Scientist: A loop tryptophan stands out at this site on the target, an archaeal AtuA-like ferredoxin-fold domain-containing protein.

The target sequence is MDNISIKLSELVHGRSGDKGDKINIALICHKRQWLPLLESVITPELLAKWFKGWSEGPFEVFPVCGVGAVNCLIHNVLQGGGTVSKRIDAQGKAVGQVLLGVEIAIDSKLAKRVGFDPSLL

The starting binder, a nanobody numbered sequentially, is QVQLQESGGGLVQAGGSLRLSCAASGSIFIINQVDWDRQAPGKQRELVATIKRGGKTKYADSVKGRFTISRDNAKNTVYLQMNSLKPEDTAVYYCNAYIMAEGVGPGDYWGQGTQVTVSS

Co-folded model of the target and the binder:
């Protein structure tokens, strides 16, 4: 069973924003039936890797089946709120843009099962 | 792609000060963490200072109180202010950053290093 590398934007549209000590990321599948594939990729472990050095967690992933999306919640992005300015970091609003351009590994068998064909994109 | 460029090294008398800069440039990216390491000839590489995106810092005991790491997120630049320099601070200083970059995702990036020489 082979993994395929794709850009996240081939699977989802995305938005992100800051609220206090948290970042919220919404990833919305272009087709709702791809949600199981998205869920297989977007895990708390992946978020921990993406936000290493920014947040020590916790990291939460909430599927929203009716919309075909996952909501991700990254806690403690001010690292406990110590001496860090409360000013919104300009790059925090760009998180969704950066992540949409990230390559991810997907399971080709699961991709086939949900009807995701990267050769047709 | 993202590139790191160190600057600010040089020759300085003991007791003097230097400020090192590590500037990141390239396509769209987010810098999550920056470390300064140093390596003197014949010695192991040593972590000197760390700054995380949220502002949390950590210092090696040998530099605590003398060195200050800071960052300017708008300029994508991290600084190491080195005060009260001693001959034993002589080393090549490297910045290493964990960066979330468009296209390739998260990864480690290294600068080429900058020589700091402290004379007695």

Colleague: That is target Trp54, and binder Ile30, Asn32, Arg53 and Met100 gather around it. Every structure and outcome here is computed rather than measured.

Scientist: Does the variant with Phe29Val in CDR1 and Tyr98Ile in CDR3 bind more tightly than the starting design?

Colleague: No, predicted binding is far weaker, with no reliable complex. Binder Phe29 has no steady target contact, but Tyr98 lies against target Lys52 and hydrogen-bonds to the Lys49 backbone. Isoleucine cannot supply that side-chain bond, though either substitution could be responsible.

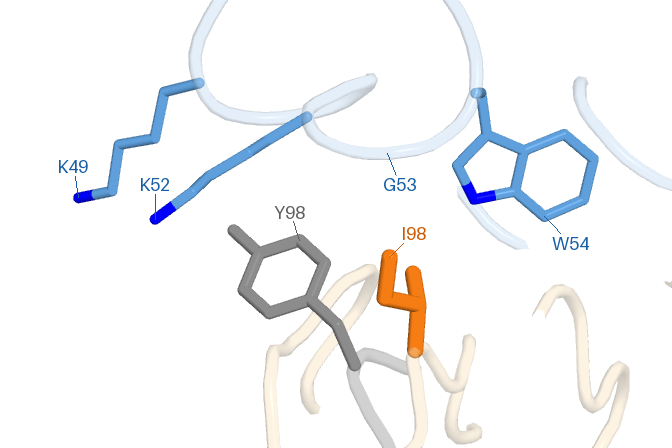
Tyr98Ile near target Lys49 and Lys52, with the old side chain gray, the new one orange and target residues blue. Here and below, any dashes link polar atoms that lie close in one sampled model; the text goes by what most predictions agree on, which may be fewer bonds.

Scientist: Is binding enhanced by Arg53Met in CDR2 with Gly103Arg in CDR3?

Colleague: Yes, it is predicted to improve, making this the running best. Met53 keeps the backbone bond to target Gly53 and the contact with Trp54, and rests against Gln91 instead of hydrogen-bonding to it. Arg103 retains glycine's backbone bonds to target Gly101 and Glu103. Neither substitution can claim the gain alone.

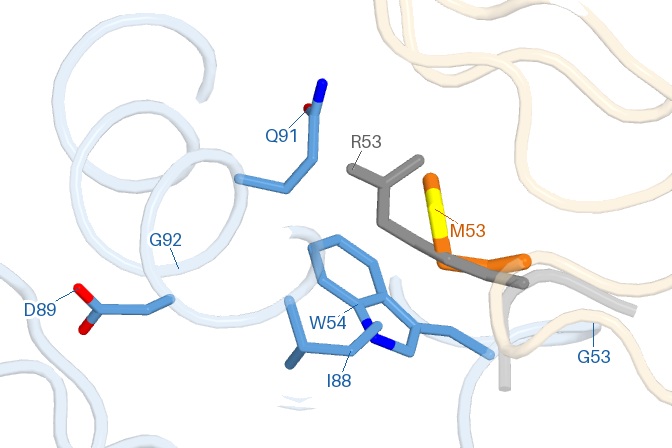
Arg53Met beside target Gly53, Trp54 and Gln91.

Scientist: Will the target be bound less tightly after Ala101Phe and Arg103His, both in CDR3?

Colleague: Yes, less tightly in the prediction. Phe101, like alanine, only grazes target Val98 and Val102. His103 loses both backbone bonds, which may be the cost.

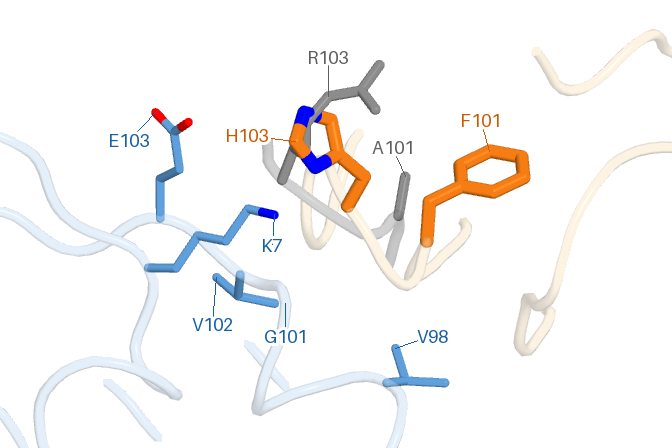
Arg103His and Ala101Phe near target Val98, Gly101 and Glu103.

Scientist: Does Lys56Pro in CDR2 with Tyr98Phe gain affinity?

Colleague: No, predicted affinity falls sharply. Pro56 sits closer against target Gln79. Phe98 still touches target Lys52 but lacks the hydroxyl that bonds to the Lys49 backbone. That loss is a plausible cause, though proline could also strain its loop.

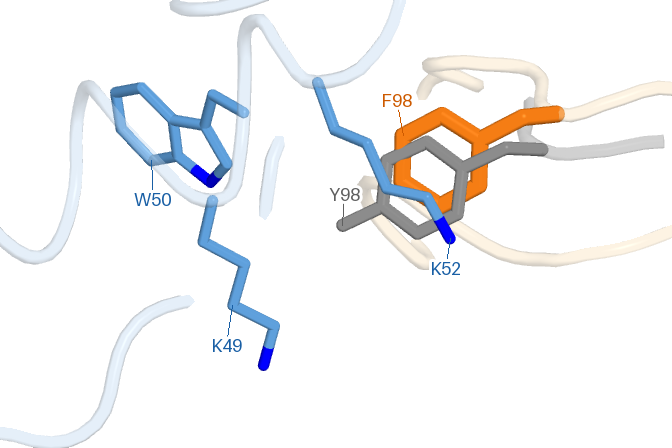
Tyr98Phe beside target Lys49 and Lys52.

Scientist: How do you rate Gly54Ser in CDR2 with Pro106Arg in CDR3?

Colleague: Very harmful, most likely; no dependable pose emerges. Binder Gly54 only skims the target, whereas Pro106 nestles against target Lys49 and Trp50. Arginine would remove that ring and bring positive charge near a lysine, but serine's share is unknown.

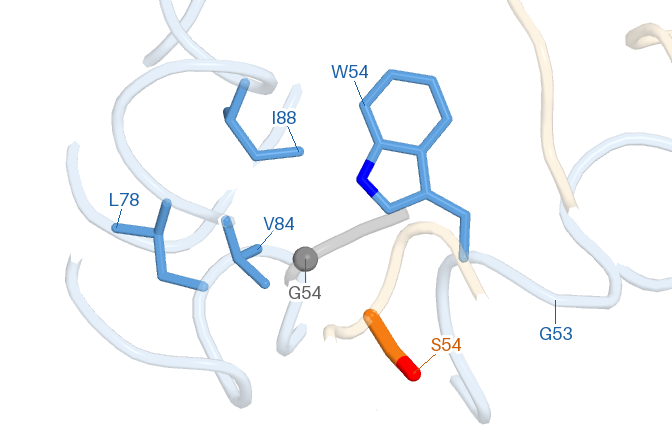
Gly54Ser near target Leu78, Val84 and Ile88.

Scientist: Would Lys52Ser in CDR2 with Arg103Gly be worth keeping?

Colleague: No, modelled binding declines. Ser52 trades the salt bridge with target Glu56 for a hydrogen bond to Gln79, and Gly103 keeps only the backbone bond to Gly101. Either loss could matter.

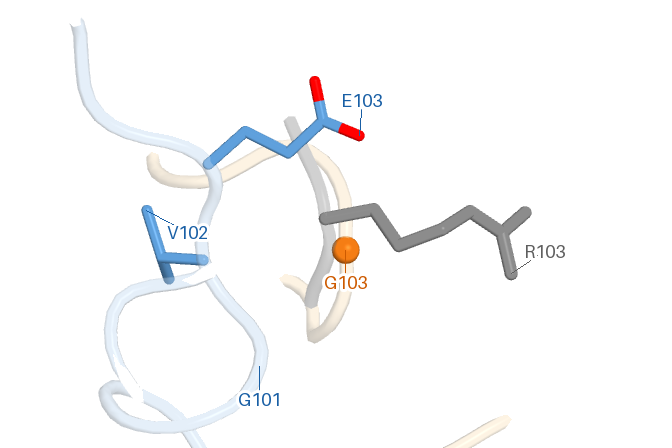
Arg103Gly beside target Gly101 and Glu103.

Scientist: Does Asn32Asp, in CDR1, bind more tightly than the running best?

Colleague: No, predicted binding is far weaker, without a credible pose. Binder Asn32 hydrogen-bonds to the backbone of target Trp50 and Lys52. Aspartate is similar in size but cannot donate to backbone carbonyls, which probably explains it.

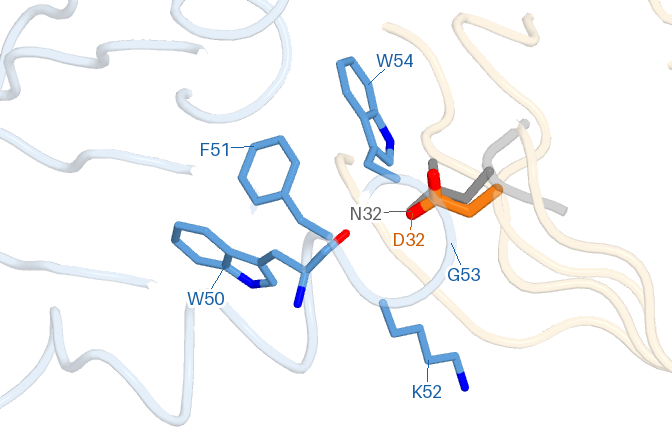
Asn32Asp near target Trp50 and Lys52.

Scientist: Do Asn32Tyr and Arg103Leu enhance binding?

Colleague: No, it is greatly diminished in the prediction, and the binder finds no convincing position. Tyrosine seems too bulky to reproduce asparagine's bonds to the target backbone, although Leu103 may contribute.

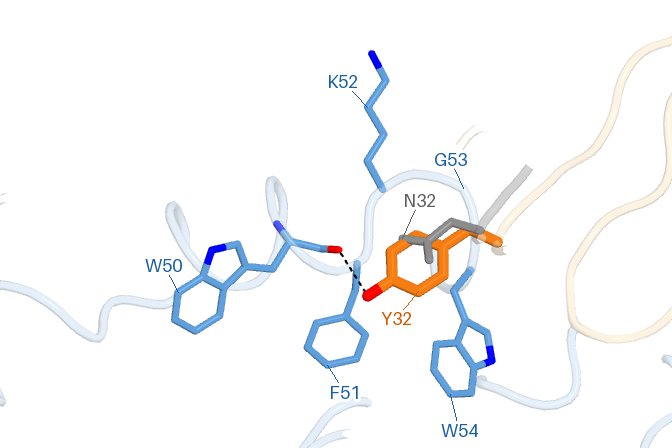
Asn32Tyr near target Trp50, Lys52 and Gly53.

Scientist: Is the target held less tightly after Lys52Thr and Gly54Leu?

Colleague: No, about equally tightly by prediction, so the running best stays. Thr52 gives up the Glu56 salt bridge and touches target Gly53, while Leu54 reaches target Val77, Leu78 and Gln79. New packing may offset the lost charge pair, though contacts also shift around binder Ile30, Tyr98 and Met100.

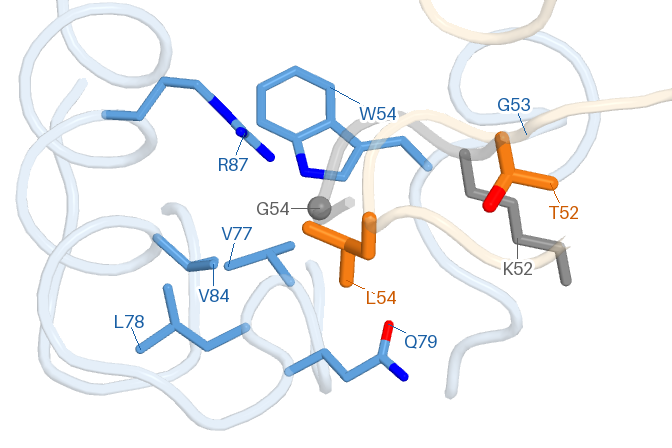
Gly54Leu and Lys52Thr near target Gly53, Val77, Leu78 and Gln79.

Scientist: Is Arg103Ser a gain-of-affinity substitution?

Colleague: No, it reduces predicted affinity. Both backbone bonds survive, so they don't explain it. Arginine's charge may suit target Glu103, and this variant also places binder Arg71 near the like-charged target Arg87.

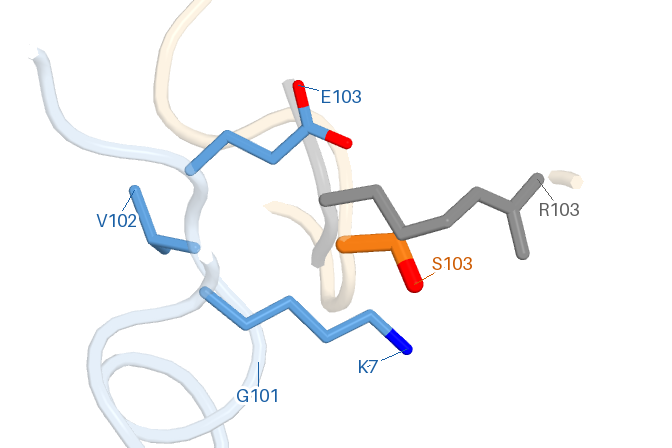
Arg103Ser beside target Gly101 and Glu103.

Scientist: How would you rate Ile30Arg in CDR1 with Asn32Asp?

Colleague: Most likely very harmful, with no trustworthy complex. Binder Ile30 covers target Trp54, Val95 and Val98, a greasy patch presumably ill suited to arginine. But Asn32Asp does comparable damage alone, so arginine's effect is hidden.

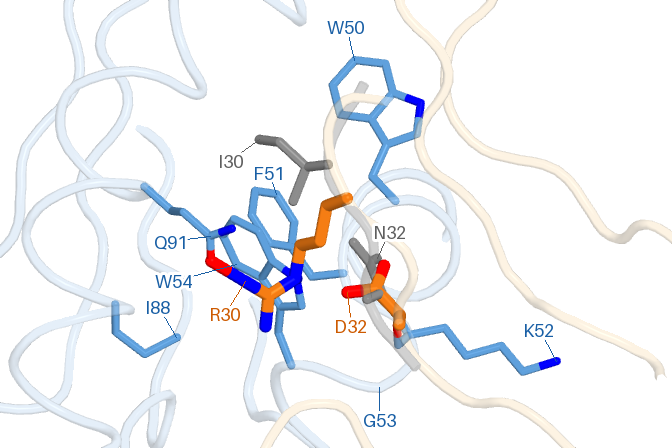
Ile30Arg and Asn32Asp near target Trp50, Lys52 and Trp54.

Scientist: Would Asn32Trp be worth adopting?

Colleague: No, predicted binding drops steeply, and no pose is reliable. The large ring probably cannot fit where asparagine meets the target backbone. With the aspartate result, this suggests both size and hydrogen bonding matter.

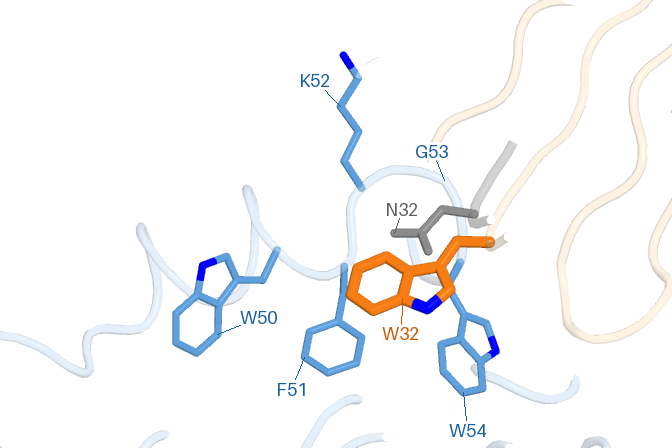
Asn32Trp near target Trp50, Lys52 and Trp54.

Scientist: Does Gly54Val with Tyr98Leu bind more tightly than the running best?

Colleague: No, far more weakly in the model. Val54 reaches target Leu78, Gln79 and Val84, but binder Met53 loses its backbone bond to target Gly53, and Leu98 cannot bond to Lys49. Every replacement of Tyr98 fares badly, though always alongside another substitution.

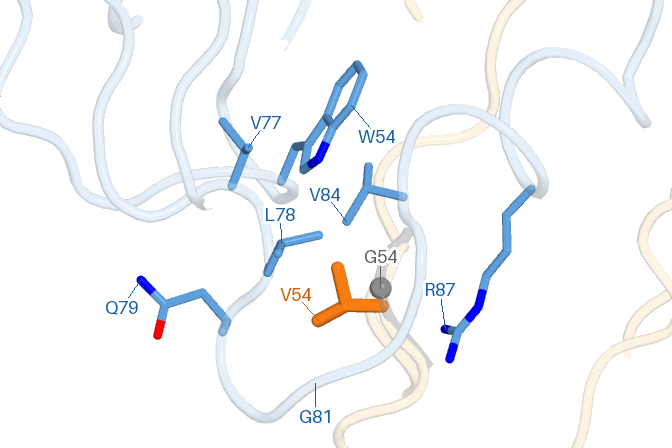
Gly54Val near target Leu78, Gln79 and Val84.

Scientist: Is binding enhanced by Lys52Thr with Gly54Asp?

Colleague: No, it is predicted to be much diminished. Thr52 again forfeits the salt bridge, while Asp54 hydrogen-bonds to the backbone of target Gln79 and Gly80. The same threonine with Leu54 holds level, so aspartate is the difference. Burying its charge near nonpolar residues may cost more than those bonds return.

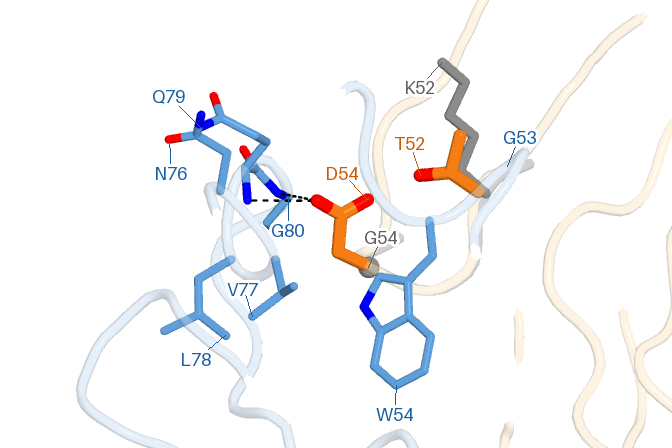
Gly54Asp and Lys52Thr near target Gly53, Gln79 and Gly80.

Scientist: Will the target be bound less tightly after Gly54Phe?

Colleague: No, more tightly by prediction, and this becomes the running best. Where glycine hardly makes contact, the ring meets target Ile23, Trp54, Val77, Val84, Arg87 and Ile88, apparently filling a largely hydrophobic hollow. Its backbone hydrogen-bonds to Arg87, and binder Asn32 gains a bond to target Trp54.

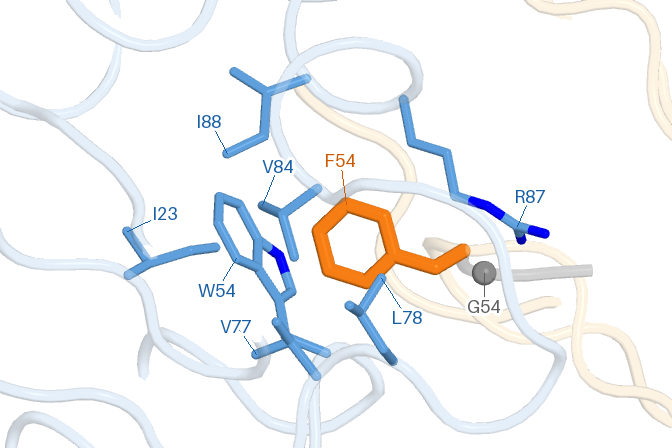
Gly54Phe among target Ile23, Trp54, Val77, Val84, Arg87 and Ile88.

Scientist: Does Met53Ile with Met100Leu, in CDR3, gain affinity?

Colleague: Yes, predicted affinity improves, giving a new running best. Ile53 preserves methionine's contacts, while Leu100 keeps target Trp50 and Val98 and adds Leu99. Binder Phe54 exchanges target Ile23 for Gln91. Less flexible, branched side chains may fit more snugly, but the two effects are not separated.

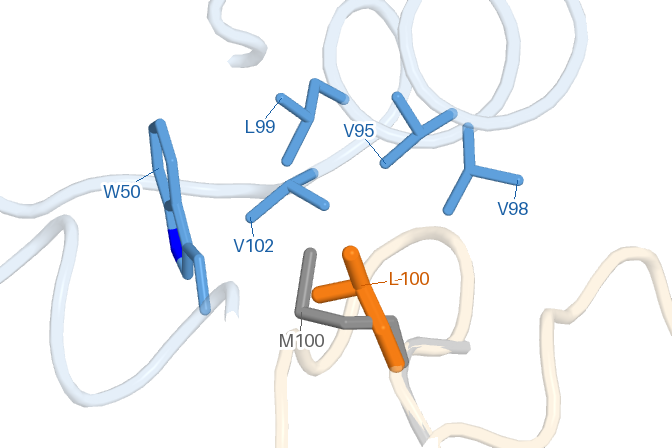
Met100Leu beside target Trp50, Val98 and Leu99.

Scientist: How do you rate Gly105Asp in CDR3?

Colleague: Harmful, most likely, so it is not kept. Glycine brushes target Val102; aspartate brushes Lys49 and Glu103, and binder Arg103 loses its backbone bond to Glu103. Charge repulsion or a changed loop shape could be responsible.

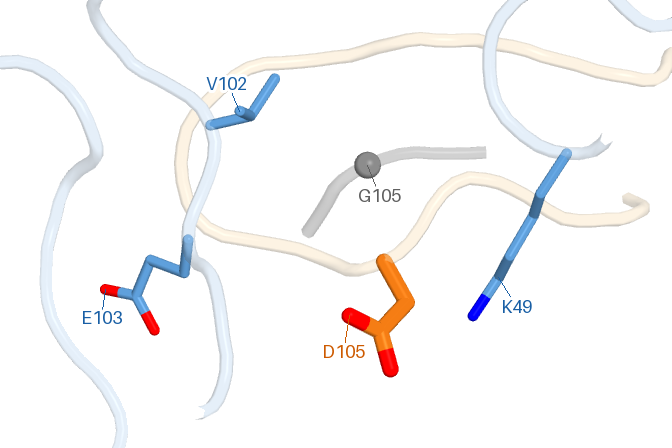
Gly105Asp near target Lys49, Val102 and Glu103.

Scientist: Which design is best overall?

Colleague: The one carrying Arg53Ile, Gly54Phe, Met100Leu and Gly103Arg. It is predicted to bind far better than the start, with a confidently modelled interface.

Its sequence is QVQLQESGGGLVQAGGSLRLSCAASGSIFIINQVDWDRQAPGKQRELVATIKIFGKTKYADSVKGRFTISRDNAKNTVYLQMNSLKPEDTAVYYCNAYILAERVGPGDYWGQGTQVTVSS

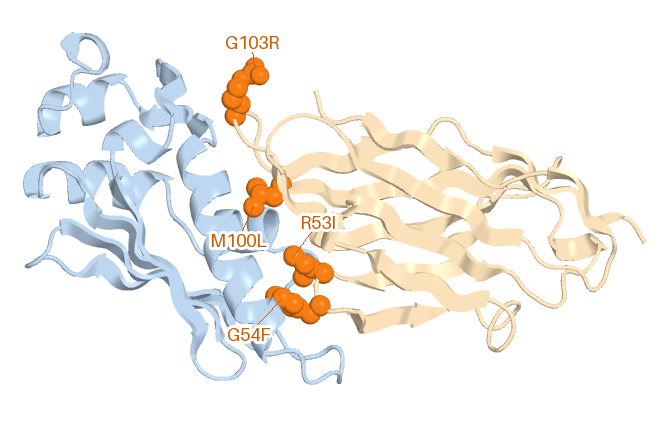
The final complex, with the target pale blue, the binder pale orange and side chains that differ from the start as orange spheres.

Scientist: What does this target want from a binder?

Colleague: The predictions favor nonpolar packing around target Trp54 and the nearby helices, supplied by binder Ile30, Ile53, Phe54 and Leu100, with Pro106 against target Trp50. The aromatic ring at binder position 54 is the clearest single gain.

They also favor well-placed polar groups: binder Asn32 and probably Tyr98 bonding to the target backbone, Lys52 pairing with target Glu56, and Arg103 lying backbone to backbone with target Gly101 and Glu103. They argue against aspartate at binder positions 32, 54 or 105, bulky rings at 32, serine at 103 and, less certainly, losing the hydroxyl of Tyr98.